# Mutating a nanobody against a fungal ubiquitin-like domain

Our target was a ubiquitin-like domain-containing protein from Sphaerosporella brunnea: MGKNQRSTPPDGADIVVVITAHGLIDPMTIRVPAGETLQWLCYLLAHEFGIVSDHIVFIDEEGNSLPPMNHRVANLCYHGLQYQQFPRGWGYRFEAVIDE

Our starting binder was this nanobody: QVQLQESGGGLVQPGGSLRLSCAASGSTSDRYFRGWYRQPPGKQREWVATITSRGRTNYADSVKGRFAISRDNAKNTVYLQMNDLKPEDTAVYYCNALSRGYSSWGQGTQVTVSS

Computed backbone of the complex, before any changes:
């Protein structure tokens, strides 16, 4: 019975993001503080990897664009992503396309 | 809104080649990342290749060295040159256009590799 799994994050929860970028080798696991947006994640990736933040587009595993960057990462379950458990905590898996 | 139309699919023998095209129309003022995906029979859609707005290309491991993505911005068209085709390349091939908060897909073109 699959009804007992969490479908949405608890209020105030940090969100684990497992992200794969096309053309990069290894997936990354990032803990997103509660309340933060895709834009915050974009700035983090840009800073950590020395790339221009405007060159990042997030996509789901089917290749569809995620919602606009001002959306909170916690709310991705309302945009077709599955809130699920990973080794480092609960959150989402998605991908990035980067125009270095 | 961007409208996409694939063409160039067909039936080909193993080892053969095909060139797929993806023409874009509608709003053309934005620069988009463009890509090819494919859906093999009975399987989920999988990524094949991407070309970014600045022209960087990336490929799935299963097609590296055999497939080449390119674009002609004057024609607003993206191509997928497929060489050394194998039966496992059989799928419906879809192109897409991506920007932040937006994606558009074509209707797909069938590629069948069979002896």
């Amino acid at each position: 019975m699959g009804k007992n799994q969490r479908s949405t994050p608890p209020d105030g929860a940090d969100i684990v993001v497992v992200i794969t970028a096309h053309g990069l080798i290894d997936p990354m696991t990032i803990r997103v503080p509660a309340g933060e947006t895709l834009q915050w994640l974009c700035y983090l990736l840009a800073h950590e990897f020395g790339i221009v933040s405007d060159h990042i587009v997030f996509i789901d595993e089917e290749g569809n664009s995620l919602p606009p960057m001002n959306h909170r990462v916690a709310n991705l379950c309302y945009h077709g992503l599955q809130y699920q458990q990973f080794p480092r905590g609960w959150g989402y898996r998605f991908e990035a396309v980067i125009d270095e | 809104q961007v409208q996409l139309q694939e063409s160039g699919g067909g039936l080909v023998q193993p080892g053969g080649s095909l060139r797929l095209s993806c023409a874009a129309s509608g709003s053309t003022s934005d620069r988009y990342f463009r890509g090819w995906y494919r859906q093999p029979p009975g399987k989920q859609r999988e990524w094949v290749a991407t070309i970014t707005s600045r022209g960087r290309t990336n490929y799935a491991d299963s097609v590296k060295g055999r497939f080449a993505i390119s674009r002609d911005n004057a024609k607003n068209t993206v191509y997928l040159q497929m060489n050394d085709l194998k039966p496992e390349d059989t799928a419906v091939y879809y192109c897409n256009a991506l920007s932040r908060g937006y994606s558009s897909w074509g209707q797909g073109t069938q590629v069948t590799v069979s002896s």

The site took in the target's H22 loop, the stretch from S53 to M69, and V97 through the acidic end, D99 and E100. Numbering runs sequentially along each chain, without an antibody scheme. Every structure and binding call here was computed, and none was measured. Each mutant was compared with the parent sequence, the best design up to that point.

## S99→V/G101→F

We began in CDR3, where S99 and G101 both hydrogen-bonded through their backbones to target S65. With these mutations, predicted binding went down sharply. No reliable pose emerged; the larger side chains may have disturbed the loop's shape.

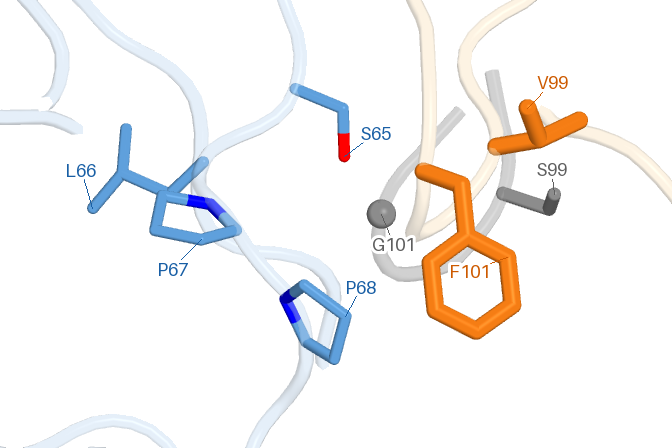
S99→V/G101→F overlaid on the parent pose near target S65–P68, with old side chains gray, new ones orange and target residues blue. Only one of the repeated predictions is pictured each time, with dashes for its possible hydrogen bonds; the text counts only contacts that most of the models share.

## R100→F/S103→R

In CDR3, R100 hydrogen-bonded to the backbone of target S53 and I56 and lay against D54 and M69, while S103 touched target N64 and bonded to the S65 backbone. The takeaway: predicted binding deteriorated badly. The complex could not be placed confidently. Phenylalanine cannot supply arginine's hydrogen bonds, though either mutation could be responsible.

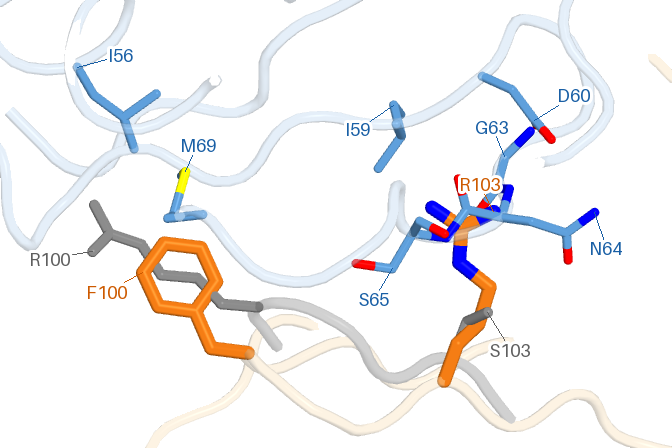
R100→F/S103→R overlaid on the parent pose near target I56, N64, S65 and M69.

## R54→H/Y102→G

R54, in CDR2, bonded to target H55 and D99; Y102, in CDR3, reached target S65 through its backbone. In this mutant, the modelled interaction was greatly weakened. There was no dependable pose to inspect, but an extra glycine might have loosened CDR3.

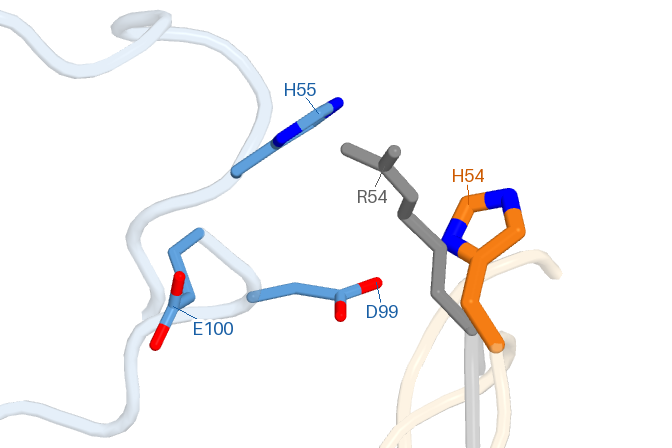
R54→H overlaid on the parent pose near target H55, D99 and E100.

## N58→T/G101→A

N58, in CDR2, rested on target G23, and G101 bonded to target S65. The predicted interface was plausibly less stable. T58 bonded to the target's H22 backbone, but A101 made no lasting contact and binder S103 lost its hold. Perhaps even a methyl group unsettled CDR3.

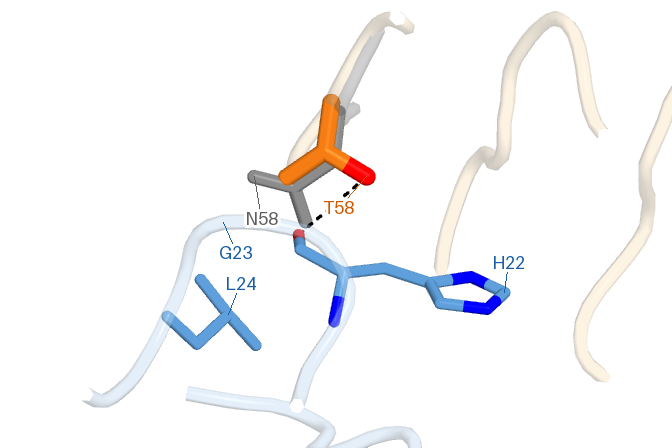
N58→T beside target H22, G23 and L24.

## N96→K/G101→L

At the base of CDR3, N96 only grazed target G63, while G101 had its bond to target S65. Predicted binding went down steeply, leaving no trustworthy pose. Glycine permits backbone angles that leucine disfavors, although the lysine may also have contributed.

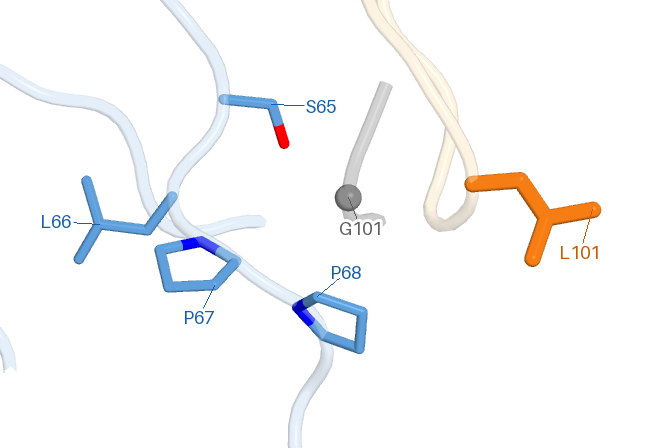
G101→L overlaid on the parent pose near target S65–P68.

## N58→R/R100→I

N58 sat on target G23, and R100 reached the backbone of target S53 and I56. The takeaway: computed binding deteriorated severely. No convincing pose was found. A second failed replacement of R100 suggested that its hydrogen bonds mattered, though neither came alone.

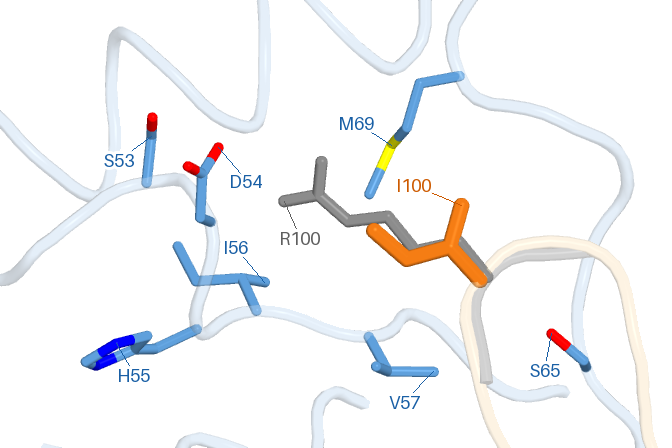
R100→I overlaid on the parent pose near target S53–V57 and M69.

## S53→R/S103→A

The binder's S53, in CDR2, hydrogen-bonded to target D99, and S103 to the target's S65 backbone. The modelled interaction was weakened. Both new side chains merely brushed the target, and binder R54 lost its bond to target H55. Small hydroxyls apparently suited these spots.

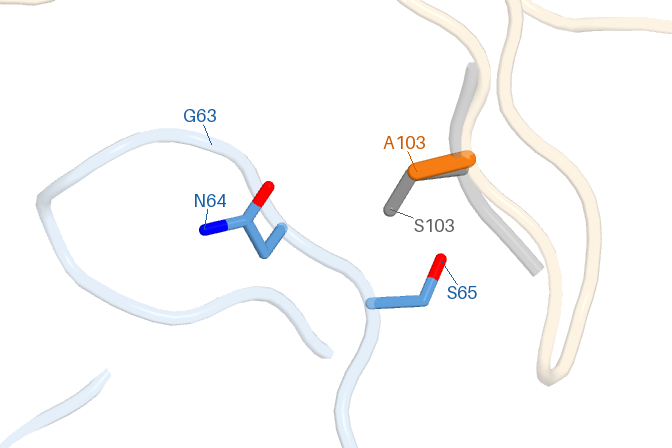
S103→A beside target G63, N64 and S65.

## S103→G

This mutation alone removed the serine lying against target N64 and S65. The predicted interface was plausibly less stable. G103 scarcely reached target S65, and binder S99 and G101 lost their bonds to it too. The serine probably held the neighboring loop in position.

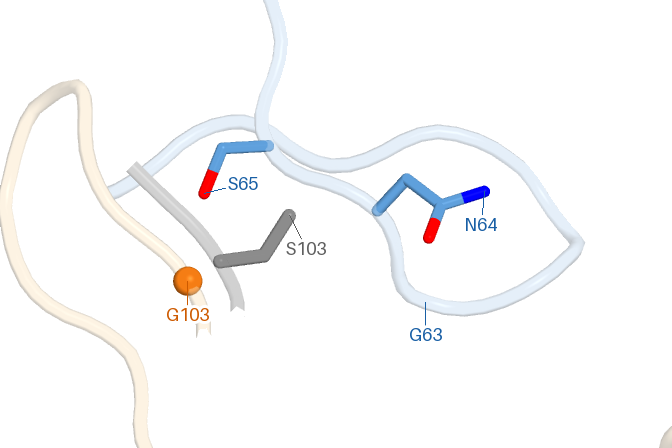
S103→G beside target G63, N64 and S65.

## F33→Y/G101→Y

F33, in CDR1, covered target V57, V97, I98 and D99; G101 bonded to target S65. Predicted binding went down. Y33 gained a bond to target H22 but left V57 and I98, Y101 found no stable partner, and CDR2 lost contacts. The new bond seemingly could not offset those losses.

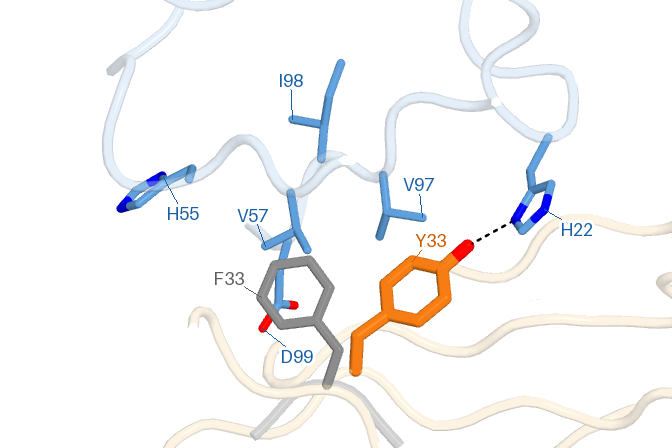
F33→Y among target H22, V57, V97, I98 and D99.

## N58→Y

The asparagine in CDR2 touched only target G23. The takeaway: predicted binding improved. Y58 spread across target H22, G23, V97 and I98 and hydrogen-bonded to the I98 backbone. A long ring with a polar tip likely let it bridge two parts of the site. This mutant became the parent sequence.

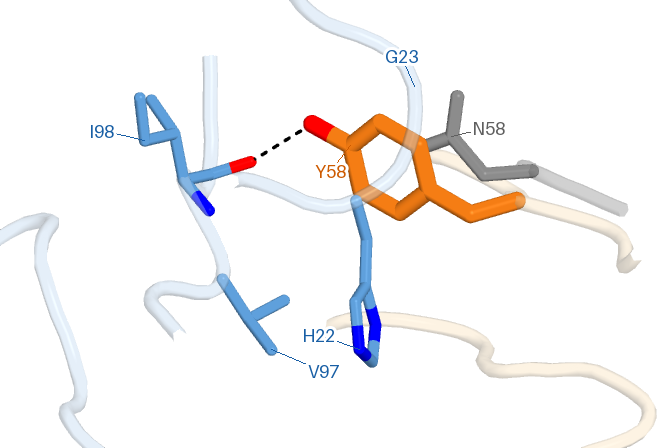
N58→Y with target H22, G23, V97 and I98.

## R54→Y/S99→W

R54 bonded to target H55 and now formed a salt bridge with target D99; binder S99 bonded to target S65. The modelled interaction was drastically weakened, with no credible pose. Lost charge or tryptophan's bulk might explain it, but we could not separate them.

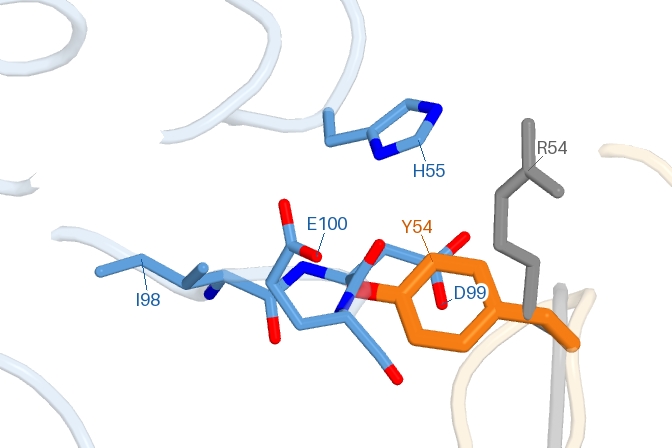
R54→Y overlaid on the parent pose near target H55, D99 and E100.

## R54→H/G55→H

In CDR2, R54 engaged target H55 and D99, while G55 barely met D99. The predicted interface was plausibly as stable as before. H54 kept hydrogen bonds to target D99, the histidine at 55 made no persistent contact, and binder R56 gained a salt bridge with target E100, perhaps compensating. That cast suspicion on Y102→G in the earlier histidine mutant, though the parent differed. We kept the parent sequence.

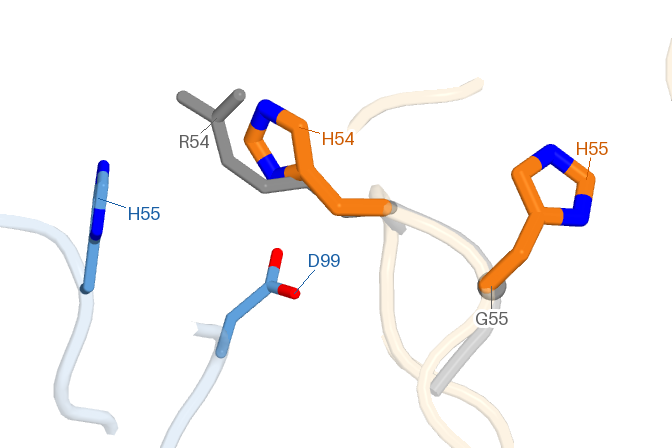
R54→H/G55→H beside target H55 and D99.

## T52→L/Y58→S

In CDR2, T52 hydrogen-bonded to target D99, and Y58 spanned target H22 to I98. Predicted binding went down. L52 still leaned on D99 but could not bond to it, and S58 hardly reached target H22 and G23. Both losses probably counted.

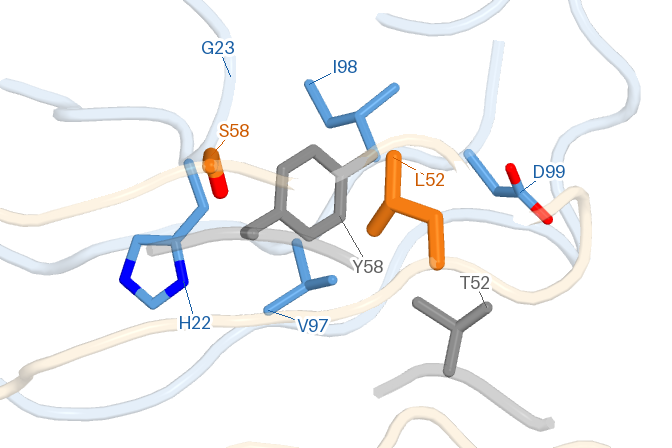
T52→L/Y58→S near target H22, G23, V97, I98 and D99.

## S99→R

S99 met target S65 through its backbone. The takeaway: predicted binding held steady. R99 kept that bond and added none, presumably because its side chain faced away. The parent sequence stayed.

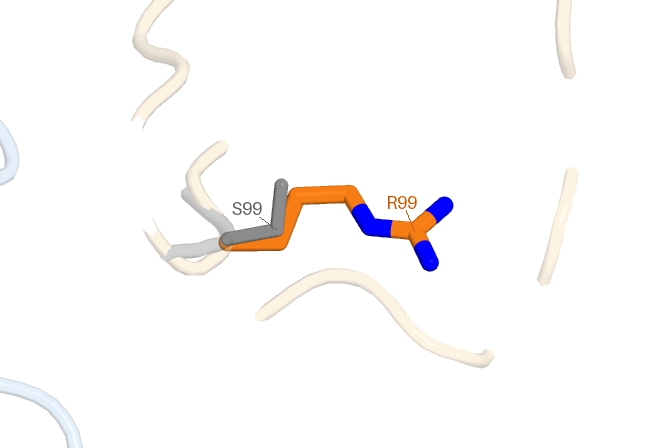
S99→R, with no target residue near enough to draw.

## T50→P/Y58→T

T50, in CDR2, lightly touched target H22 and V97, next to the surface Y58 covered. The modelled interaction was much weakened, and no pose was reliable. Proline may have distorted the strand while threonine gave up the ring's reach.

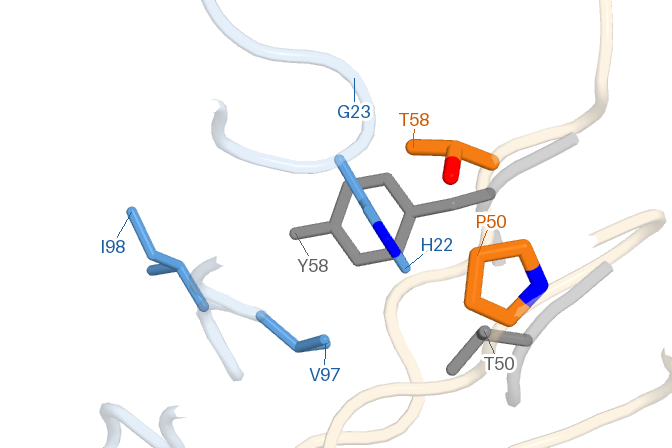
T50→P/Y58→T overlaid on the parent pose near target H22, G23, V97 and I98.

## F33→I/R34→M

In CDR1, F33 lay on target V57, V97 and D99, whereas R34 had no regular partner. The predicted interface was plausibly more stable. I33 kept those neighbors, M34 stayed clear, and CDR2 rearranged its bonds to target D99 and E100. A smaller hydrophobe may have let that loop settle, but neither mutation was tested alone. Both were carried forward.

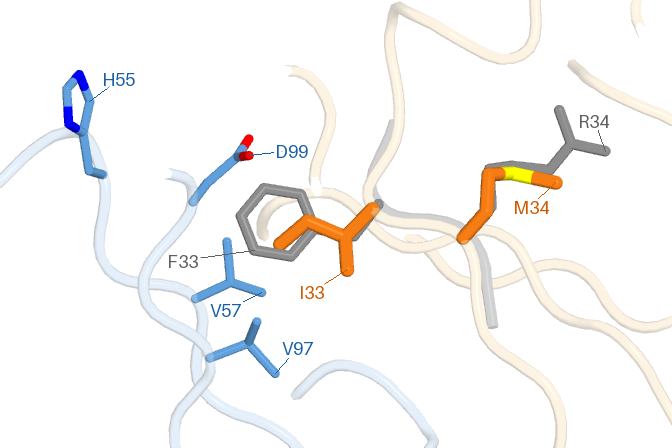
F33→I/R34→M near target H55, V57, V97 and D99.

## T50→Q

By now T50 hydrogen-bonded to target H22. With glutamine, predicted binding stayed flat. Q50 kept the bond and added packing against target H22 and V97, so either polar side chain seemed adequate. We retained threonine.

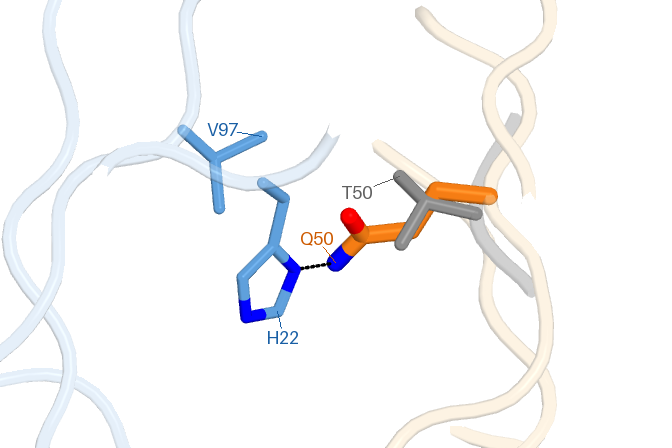
T50→Q beside target H22 and V97.

## L98→I/S99→R

In CDR3, L98 rested against target I59 and S65, and S99 bonded to S65. The takeaway: predicted binding improved. Binder I98 only skimmed the target, R99 kept the backbone bond, and binder T52 and R54 regained bonds to target D99. The arginine alone had been neutral in an earlier parent, hinting at the isoleucine or the combination, but the local contacts did not explain the gain. Both mutations were kept.

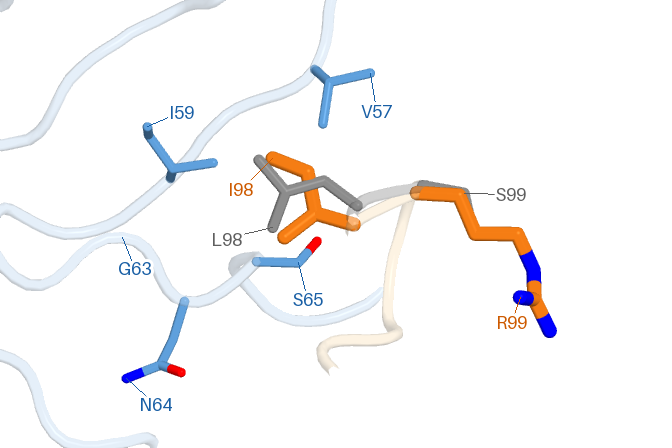
L98→I/S99→R near target V57, I59 and G63–S65.

## The design and its target

That mutant was the best overall, carrying F33→I/R34→M/N58→Y/L98→I/S99→R, with a confidently modelled interface and far better predicted binding than the start.

Its sequence was: QVQLQESGGGLVQPGGSLRLSCAASGSTSDRYIMGWYRQPPGKQREWVATITSRGRTYYADSVKGRFAISRDNAKNTVYLQMNDLKPEDTAVYYCNAIRRGYSSWGQGTQVTVSS

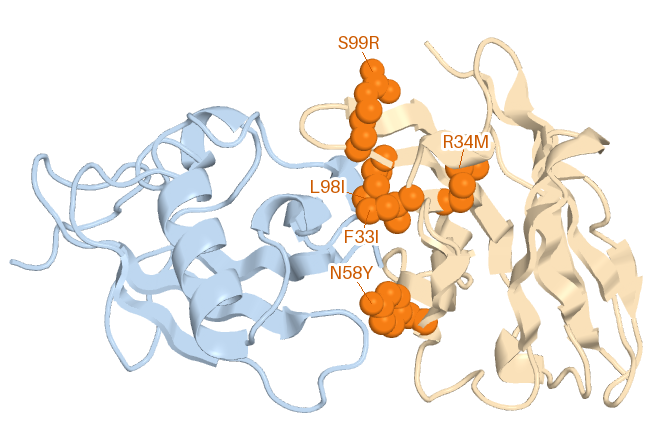
The final complex, with the target pale blue, the binder pale orange and mutated side chains as orange spheres.

So what did this target want? The predictions favored polar and basic CDR2 side chains around its acidic D99 and E100, supplied by binder T52, S53, R54 and R56, with histidine tolerated at 54 in one pairing. They favored tyrosine at binder 58 to bridge target H22 and I98, a hydrophobe at 33 over target V57 and V97, and a polar residue at 50 facing target H22.

In CDR3, they favored R100 for the backbone of target S53 and I56, and G101 and S103 along target S65, with framework W105 against target E62–N64. They argued against removing the S103 hydroxyl or shrinking Y58. Replacing R100 or G101, adding glycine at 102 or putting proline at 50 also looked best avoided, although those mutations were only ever seen in pairs.